# Questions at a tyrosine: what helps a small binder hold a PadR-family regulator?

What does a binder meet at the middle of this site? It meets a tyrosine on a helix, with oily neighbors on one side and a charged strand region on the other. The target is a PadR family transcriptional regulator from Lachnospiraceae; proteins of this family typically bind DNA and control transcription. Structures and outcomes alike come from a prediction model, and no experiment confirms them.

Target sequence: MAAHNLYKLDMLILHILSRHDCYGYEITQIINKYSNNTINTRVSSLYPILYRMIEHGYITDYEKIIKQKRKRVYYHLEPEGYDELNKMLMEYHALVAGIQSVLDYDGILLQKGENS

Starting binder, the first incumbent: DEEEIEELIKEELKELKELGASDEEIEKAYKKLMEAIGLGNEEALFDALARFLRLLRRRKEKRKKRRKRKKKKKQ

A model of the two together, with the target as the first chain:
Amino acid sequence: MAAHNLYKLDMLILHILSRHDCYGYEITQIINKYSNNTINTRVSSLYPILYRMIEHGYITDYEKIIKQKRKRVYYHLEPEGYDELNKMLMEYHALVAGIQSVLDYDGILLQKGENS
Amino acid sequence: DEEEIEELIKEELKELKELGASDEEIEKAYKKLMEAIGLGNEEALFDALARFLRLLRRRKEKRKKRRKRKKKKKQ
């Protein structure tokens, strides 16, 4: 079954990588912590997204030597990934604003009493 | 999800075998990945998965380049 709400995770991943390069588990920890655990990510949901991002050219991966000669895979945001992030942010903000406009509908003509 | 990860692994291995690029190193890495899946440690699993699939991807890319060069030289 394909991941639901993939759009939100993609945007969050790209944003995190726009701040600095990360390894995969690090991305899950940042999302979980900064969302106050309202978004809980696991390897199984995150890795397929990263894989597709590599295929599309949005990110690249590389190996970095860490403690005691262990190797770890890090991800880096490419220019095409920055472009995609900007598109997703624009779409997200438009959607949120649209949803809020519907939530503000009160069943009465709004212009008559709710000017700001 | 776990099913999507398993499907991804299967598809990558299938494509690698069709290219004739499977070898003992890949088989060994696959076994280590399956061991990491059984441990329940998300950090170790992410590391093992990322390294395994990166290995497969790079081997597939190298094999495809060699096949293209052979076709051009024989034509």

The tyrosine is the target's Tyr47. In the starting model, the binder's Phe46, on helix 3, packs against it and against Gly24, Tyr25, Thr28, Val43, Leu46 and Leu50. Helix 1 of the binder lies near the target's Ser44 and Pro48, while the far part of helix 3 faces its Asp61, Glu63, Lys71, Arg72 and Val73.

## 1. Positions 3, 8, 50 and 51

Does the incumbent gain from Glu3Val + Leu8Thr on helix 1 and Ala50Gln + Arg51Gln on helix 3?

This candidate is predicted to bind far worse, so the incumbent stays. Leu8 packs on the target's Tyr47 and Tyr51, Ala50 on Val73, and Arg51 pairs with Glu63; Glu3 has no steady contact. The variant has no trustworthy modelled placement, so its new contacts can't be read. One likely factor is that uncharged Gln51 cannot form a salt bridge with Glu63.

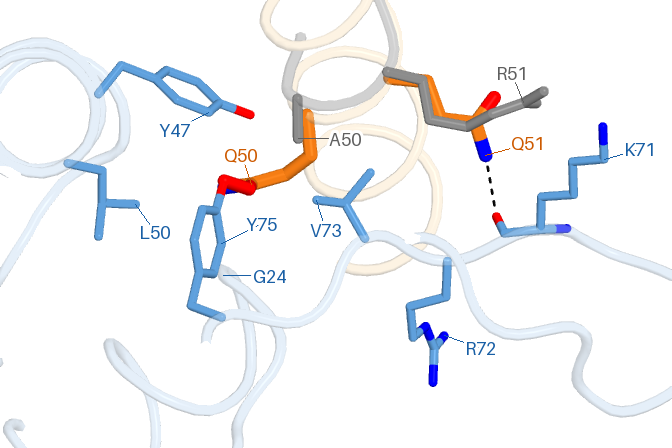
Close-up of Ala50Gln and Arg51Gln near the target's Gly24, Tyr47, Leu50, Lys71, Arg72, Val73 and Tyr75, with the old side chains gray, the new ones orange and the target's residues blue. The close-ups each come from a single predicted structure, whose polar contacts are dashed; the text goes by what most predictions agree on, which may be fewer bonds.

## 2. Positions 3, 42, 43 and 46

What if the binder takes Glu3Met on helix 1 and Glu42Trp + Glu43Trp + Phe46Tyr on helix 3?

Predicted affinity falls steeply, and the incumbent is kept. Tyr46 still packs on much of the same pocket, including the target's Tyr25 and Tyr47. The two tryptophans touch Tyr25, but the salt bridges from Glu42 to Arg42 and from Glu43 to Arg72 are gone. Swapping acids for neutral rings beside basic residues probably costs more than it returns.

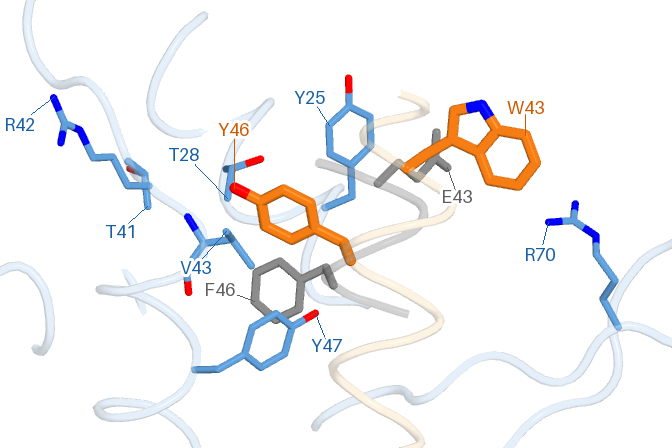
Close-up of Phe46Tyr and Glu43Trp with the target's Tyr25, Thr28, Thr41, Arg42, Val43, Tyr47 and Arg70.

## 3. Positions 3, 5, 47 and 57

Can the interface accept Glu3Arg + Ile5Glu on helix 1 with Asp47Met + Arg57Glu on helix 3?

The calculation strongly disfavors it, and nothing is carried forward. In the incumbent, Ile5 packs on the target's Ser44 and Pro48, Asp47 pairs with Arg72, and Arg57 pairs with Asp61. The model cannot place the variant reliably. Still, Glu57 would bring a negative charge toward the negative Asp61, a plausible source of repulsion.

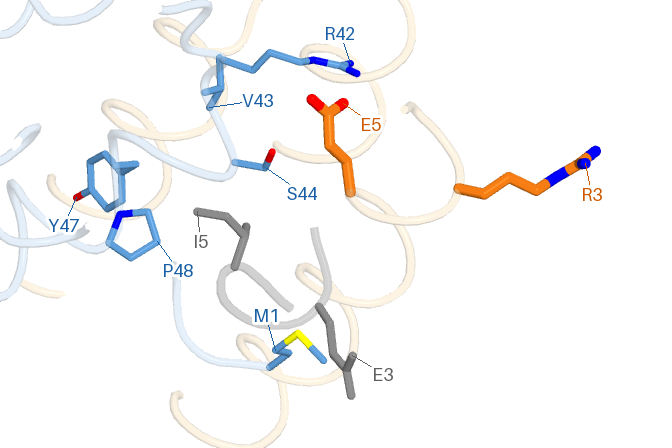
Close-up of Ile5Glu and Glu3Arg, the variant laid onto the earlier design's pose, with the target's Met1, Arg42, Val43, Ser44, Tyr47 and Pro48.

## 4. Positions 42, 46, 49 and 51

How does helix 3 fare with Glu42Asp + Phe46His + Leu49Ala + Arg51Leu?

It underperforms the incumbent in silico, which therefore stays. The pose shifts. His46 keeps the target's Gly24, Tyr25, Thr28, Val43 and Tyr47 and adds a hydrogen bond to Tyr47, while Ala49 still touches that tyrosine. Asp42 loses the salt bridge with Arg42, and Leu51 the one with Glu63. Those lost charge pairs may outweigh the gain, though the four mutations can't be separated.

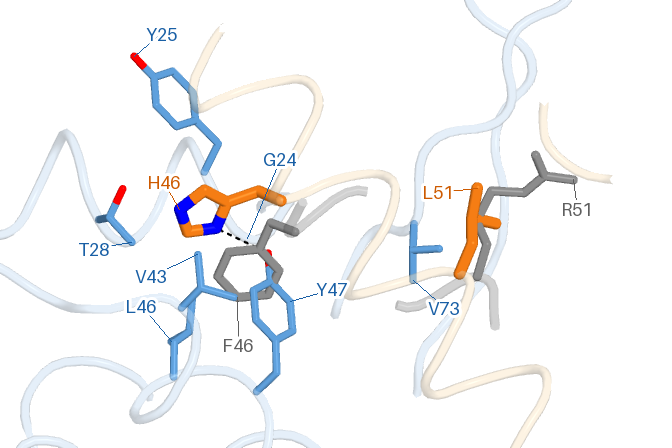
Close-up of Phe46His and Arg51Leu with the target's Gly24, Tyr25, Thr28, Val43, Leu46, Tyr47 and Val73.

## 5. Positions 5 and 54

Is there room for a smaller, more polar pair, Ile5Thr on helix 1 + Arg54Ser on helix 3?

The candidate is expected to reduce affinity greatly, and the incumbent holds. Thr5 makes only fleeting contact with the target's Ser44, Tyr47 and Pro48. Arg54 had packed along Asp61, Tyr62, Glu63 and Val73 and paired with Asp61; Ser54 only grazes this strand region. Being short and uncharged, serine probably cannot replace that reach in this background.

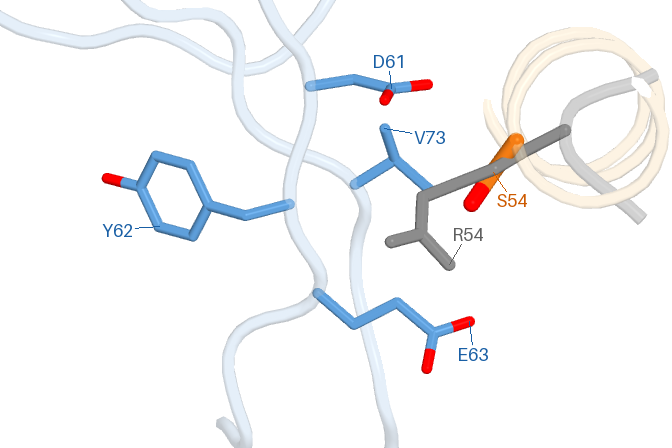
Close-up of Arg54Ser with the target's Asp61, Tyr62, Glu63 and Val73.

## 6. Positions 44 and 46

What does Ala44Ile + Phe46His do, with both residues on helix 3?

It outperforms the incumbent in silico and replaces it, so both mutations carry forward. His46 gives up the target's Thr28, Leu46 and Leu50 but keeps Gly24, Tyr25, Val43 and Tyr47. Its side chain hydrogen-bonds to Tyr47, and so does its backbone. A ring that is also polar plausibly suits a tyrosine-lined pocket. Residue 44 has no steady target contact before or after, so its share remains unknown.

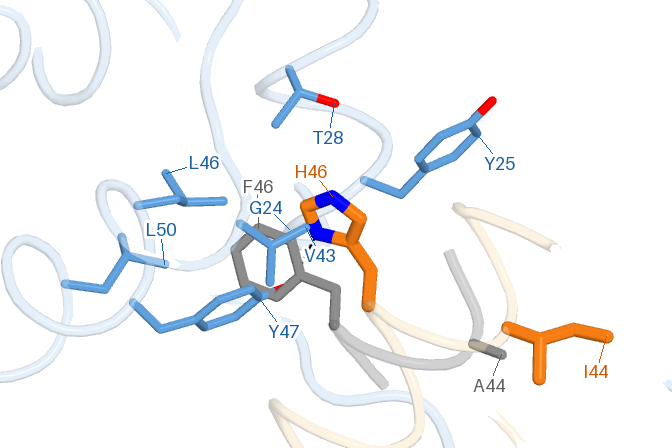
Close-up of Phe46His and Ala44Ile with the target's Gly24, Tyr25, Thr28, Val43, Leu46, Tyr47 and Leu50.

## 7. Positions 50 and 54

Does trimming helix 3 with Ala50Gly + Arg54Ser help the new incumbent?

No: it is predicted to bind worse, and the incumbent is retained. Gly50 only skims the target's Tyr47, Val73 and Tyr75, where Ala50 packed on the first two. Ser54 loses Arg54's salt bridges with Asp61 and Glu63. Losing size and positive charge together is a reasonable explanation, even though the binder's Lys60 gains a salt bridge with Glu55.

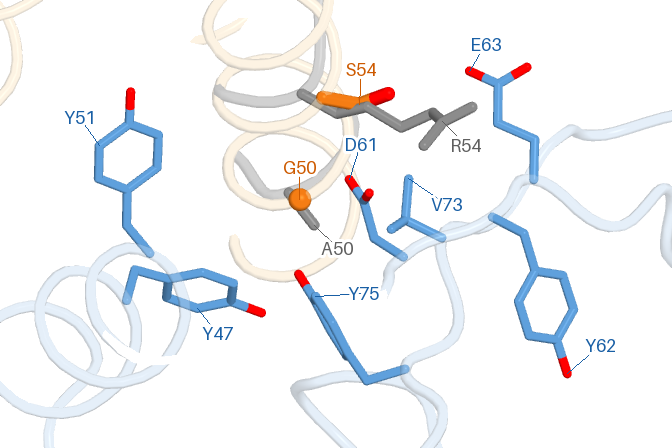
Close-up of Arg54Ser and Ala50Gly with the target's Tyr47, Tyr51, Asp61, Tyr62, Glu63, Val73 and Tyr75.

## 8. Positions 8, 12, 47 and 53

Would more oily character help, through Leu8Phe + Glu12Met on helix 1 and Asp47Val + Leu53Ile on helix 3?

Predicted affinity drops by a wide margin; the incumbent is unchanged. There, Leu8 packs on the target's Pro48, Leu53 on Tyr47 and Tyr51, and Asp47 pairs with Arg72, while Glu12 has no steady contact. The variant's position is too uncertain to read. Valine's lack of charge beside Arg72 is one probable weakness.

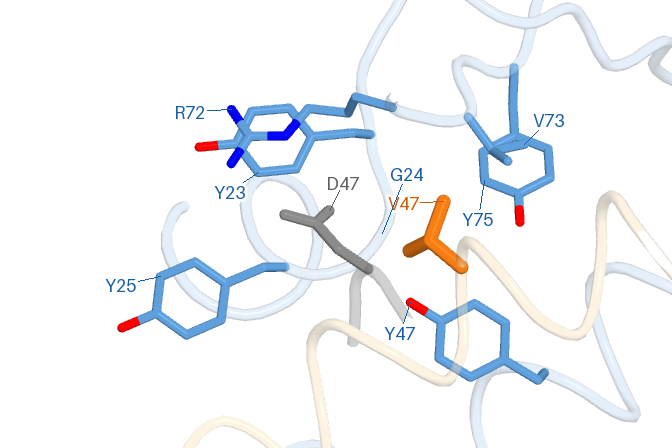
Close-up of Asp47Val, the variant laid onto the earlier design's pose, with the target's Tyr23, Gly24, Tyr25, Tyr47, Arg72, Val73 and Tyr75.

## 9. Positions 43, 47, 51 and 53

Can helix 3 absorb Glu43Ile + Asp47Glu + Arg51Trp + Leu53Gln?

It is heavily disfavored by the calculation and isn't adopted. The pose shifts. Ile43 still packs on the target's Tyr25 but loses the hydrogen bond to Tyr23 and the salt bridge with Arg72. Glu47 keeps its charge yet only brushes Arg72, and Trp51 finds no steady partner. The missing charge at position 43 likely contributes, with the other changes mixed in.

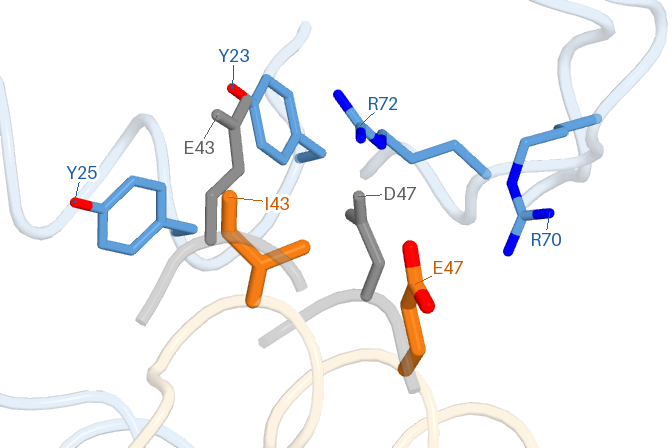
Close-up of Glu43Ile and Asp47Glu with the target's Tyr23, Tyr25, Arg70 and Arg72.

## 10. Positions 53 and 57

Are two conservative changes on helix 3, Leu53Met + Arg57Lys, safe?

The candidate is predicted to bind far worse, leaving the incumbent in place. Yet Met53 still packs on the target's Tyr47 and Tyr51, losing only a backbone hydrogen bond to Tyr51. Lys57 keeps Tyr51, Ile54 and the salt bridge with Asp61. These contacts don't explain so large a fall.

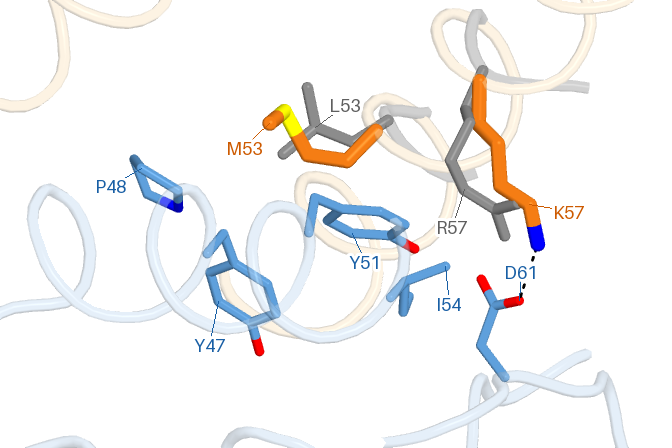
Close-up of Arg57Lys and Leu53Met with the target's Tyr47, Pro48, Tyr51, Ile54 and Asp61.

## 11. Positions 4, 47, 49 and 51

What follows from Glu4Leu on helix 1 with Asp47Trp + Leu49Tyr + Arg51Asn on helix 3?

A large predicted loss of affinity follows, so the incumbent remains. In it, Glu4 pairs with the target's Arg42 and hydrogen-bonds to Ser44, Asp47 pairs with Arg72, Leu49 packs on Tyr47, and Arg51 pairs with Glu63. No dependable pose shows what replaces them. Three charged residues become neutral, which probably weakens this charge-rich rim.

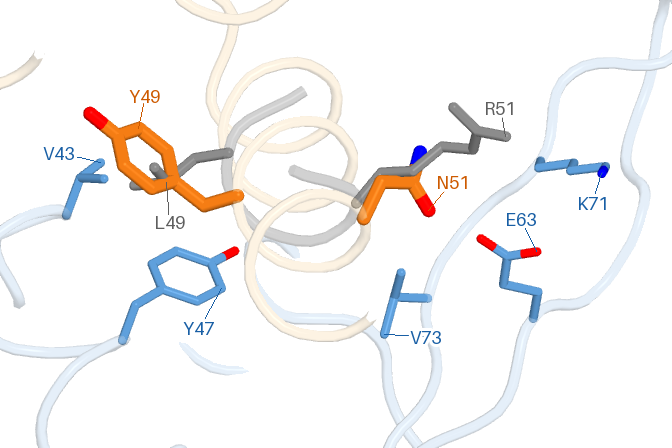
Close-up of Leu49Tyr and Arg51Asn, the variant laid onto the earlier design's pose, with the target's Val43, Tyr47, Glu63, Lys71 and Val73.

## 12. Positions 1, 8, 49 and 57

Does the incumbent tolerate Asp1Glu in the leading loop, Leu8Arg on helix 1 and Leu49Phe + Arg57Gln on helix 3?

In silico it underperforms badly and is dropped. Glu1 loses Asp1's hydrogen bond to the target's Ser44. Phe49 packs on Val43 as well as Tyr47, and Gln57 keeps Tyr51 and Ile54 but not the salt bridge with Asp61. Arg8 leaves Pro48 and hovers near Arg42, where two positive charges plausibly repel.

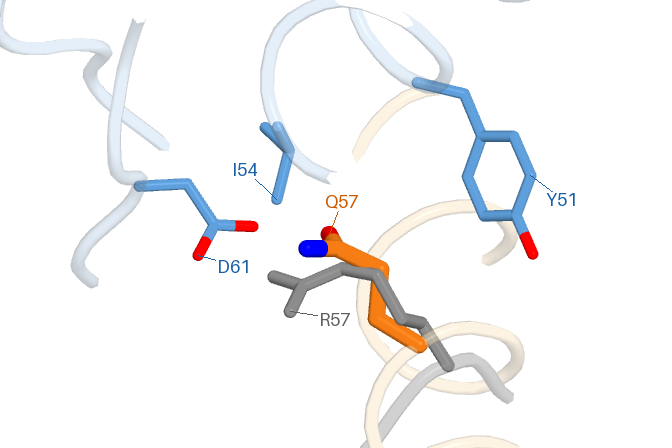
Close-up of Arg57Gln with the target's Tyr51, Ile54 and Asp61.

## 13. Positions 43, 49, 53 and 56

How do Glu43Asp + Leu49Tyr + Leu53Phe + Leu56Ala, all on helix 3, compare?

They are expected to reduce affinity sharply, and the incumbent stays. Asp43 keeps the salt bridge with the target's Arg72 and adds one with Arg70, but its shorter side chain loses Tyr23. Tyr49 and Phe53 even widen their packing, to Val43 and Pro48 respectively. The listed contacts therefore don't account for the size of the loss.

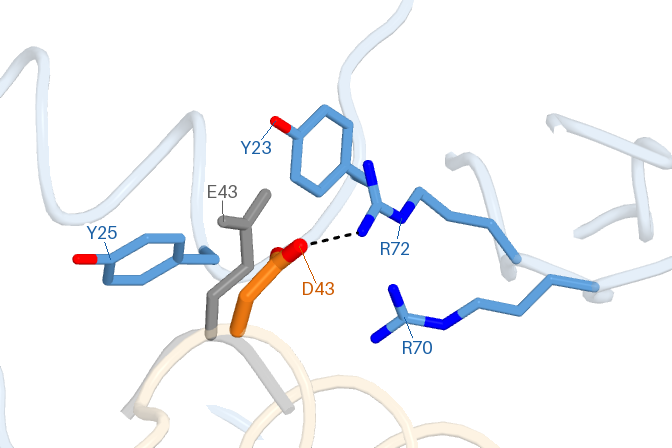
Close-up of Glu43Asp with the target's Tyr23, Tyr25, Arg70 and Arg72.

## 14. Positions 46, 50, 51 and 54

What if helix 3 takes His46Arg + Ala50Phe + Arg51Asp + Arg54Lys?

The calculation ranks this candidate far below the incumbent, which is kept. His46 had contacted the target's Gly24, Tyr25, Val43 and Tyr47, while Arg51 and Arg54 both paired with Glu63. The variant cannot be placed with confidence. Asp51 would point a negative charge toward negative Glu63, a likely penalty.

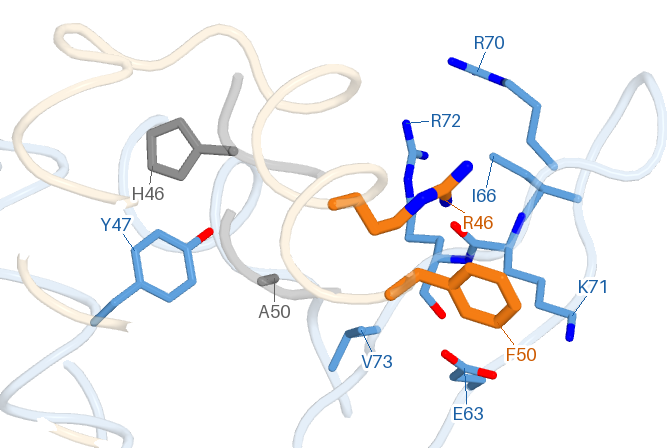
Close-up of His46Arg and Ala50Phe, the variant laid onto the earlier design's pose, with the target's Tyr47, Glu63, Ile66, Arg70, Lys71, Arg72 and Val73.

## 15. Positions 1, 8, 49 and 57

Do smaller or neutral residues work better here: Asp1Ser in the loop, Leu8Val on helix 1 and Leu49Ile + Arg57Asn on helix 3?

Predicted affinity falls a long way, and the incumbent is unchanged. Ser1 loses the target's Ser44 and Val8 loses Pro48. Ile49 keeps Tyr47 and adds Val43, whereas Asn57 retains only Tyr51. Valine's smaller side chain may simply fall short of Pro48.

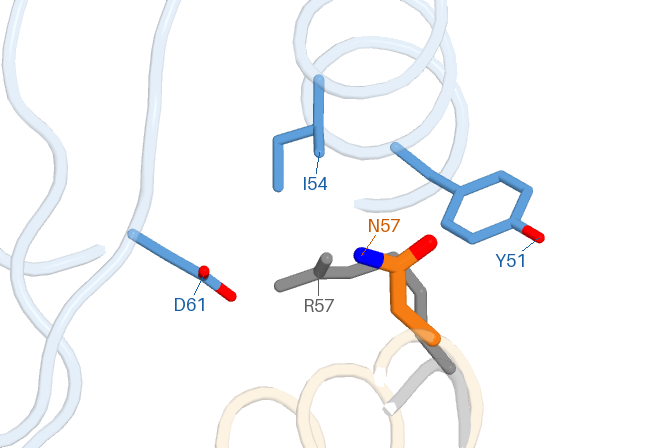
Close-up of Arg57Asn with the target's Tyr51, Ile54 and Asp61.

## 16. Positions 5, 43, 54 and 57

Can Ile5Leu on helix 1 combine with Glu43Met + Arg54Tyr + Arg57Gln on helix 3?

It is predicted to bind much worse, so the incumbent continues. The pose shifts, and Leu5, Tyr54 and Gln57 all lack steady target contacts. Met43 packs on Glu63 instead of pairing with Arg72. Removing three charges probably loosens the hold on the target's charged residues.

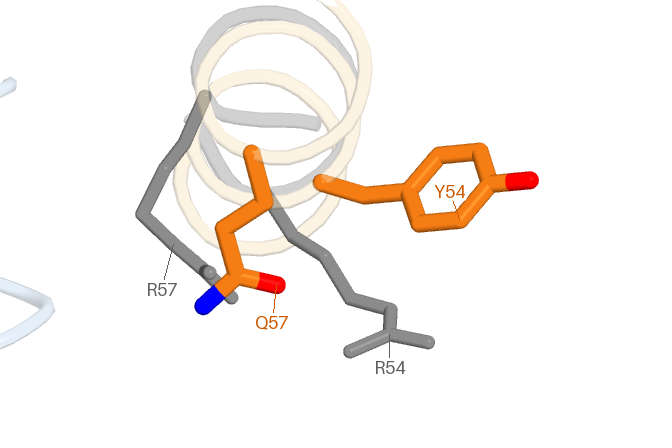
Close-up of Arg54Tyr and Arg57Gln, the old binder laid onto the new pose, with no target residue close enough to be drawn.

## 17. Positions 42 and 57

What does Glu42Arg + Arg57Phe change on helix 3?

Practically nothing in predicted affinity: the two are about level, and the incumbent is kept. The binder's Arg42 packs on the target's Tyr25, as Glu42 did. Phe57 loses the salt bridge with Asp61 but packs on Tyr51, Ile54 and Glu55. Its aromatic bulk may compensate for the missing charge.

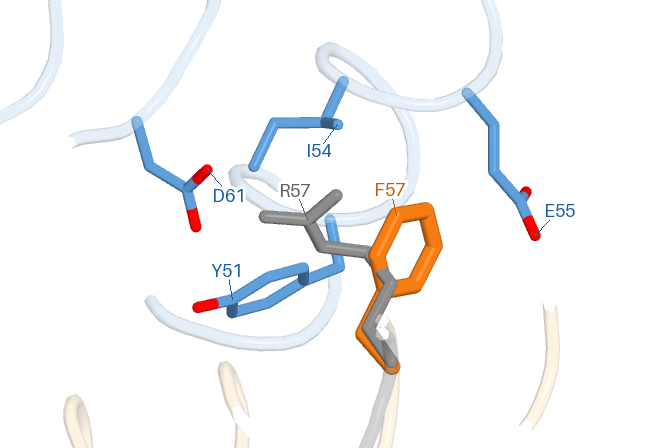
Close-up of Arg57Phe with the target's Tyr51, Ile54, Glu55 and Asp61.

## 18. Positions 4, 43, 51 and 57

Is the charged rim dispensable, as Glu4Ser on helix 1 + Glu43Met + Arg51Asn + Arg57Gly on helix 3 would test?

The candidate is disfavored by the calculation, and the incumbent stays. Met43 still packs on the target's Tyr25, but the salt bridges to Arg42, Arg72, Glu63 and Asp61 all vanish. Ser4, Asn51 and Gly57 make only glancing contact. Losing four charge pairs at once is a credible reason.

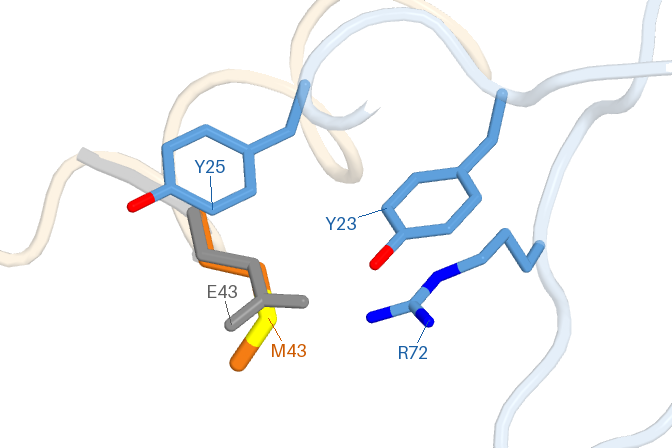
Close-up of Glu43Met with the target's Tyr23, Tyr25 and Arg72.

## 19. Positions 12, 50, 54 and 67

What happens when Glu12Leu on helix 1 joins Ala50Gly + Arg54Ser + Arg67Ala on helix 3?

This candidate is favored by the calculation and becomes the incumbent, carrying all four mutations. Ser54 now hydrogen-bonds to the target's Asp61, and the binder's Glu15 to Tyr51. Ala50Gly + Arg54Ser alone scored worse in the same background, so the gain depends on Glu12Leu, Arg67Ala or both. Neither residue touches the target steadily, and the contacts don't settle why they help.

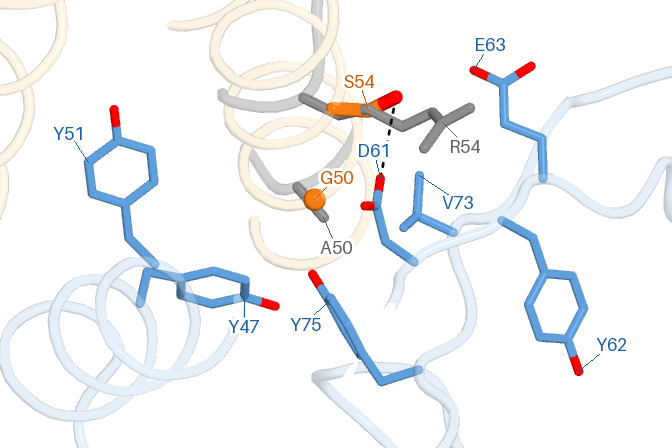
Close-up of Arg54Ser and Ala50Gly with the target's Tyr47, Tyr51, Asp61, Tyr62, Glu63, Val73 and Tyr75.

## Which design leads, and what does this target want?

The last incumbent is the overall best, and its predicted affinity is far above the starting binder's. It carries Glu12Leu, Ala44Ile, Phe46His, Ala50Gly, Arg54Ser and Arg67Ala.

Best design: DEEEIEELIKELLKELKELGASDEEIEKAYKKLMEAIGLGNEEILHDALGRFLSLLRRRKEKRKKRAKRKKKKKQ

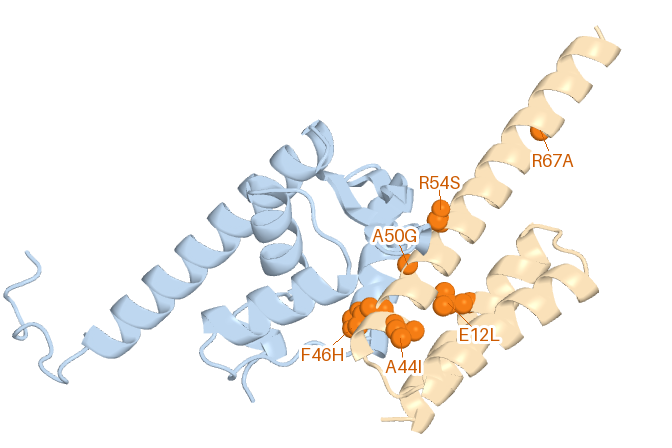
The whole final complex, with the target pale blue, the binder pale orange and the side chains that differ from the start as orange spheres.

Which positions carry the interface? The predictions favor an aromatic, polar histidine at 46, against the target's Tyr47 and Tyr25, though it wins only alongside Ala44Ile and loses in another combination. Around it, they favor leucine at 8, 49 and 53, facing Val43, Pro48, Tyr47 and Tyr51; every replacement tried there, even an oily one, comes in a losing group.

Where does charge belong? Acids at 4, 43 and 47 suit the target's Arg42 and Arg72, and no group replacing them wins. Arginine at 51 likewise survives every challenge, although its partner changes from Glu63 to the backbone of Lys71. Position 57 is less strict: arginine pairs with Asp61, phenylalanine breaks even alongside Glu42Arg, and the other replacements lose in company. Serine at 54 depends on its background, losing twice before appearing in the best design.

What is best avoided? The predictions speak against negative charge facing Asp61 or Glu63, and against stripping several charged residues from the rim at once. Since most mutations arrive in groups, these remain preferences to test, not rules.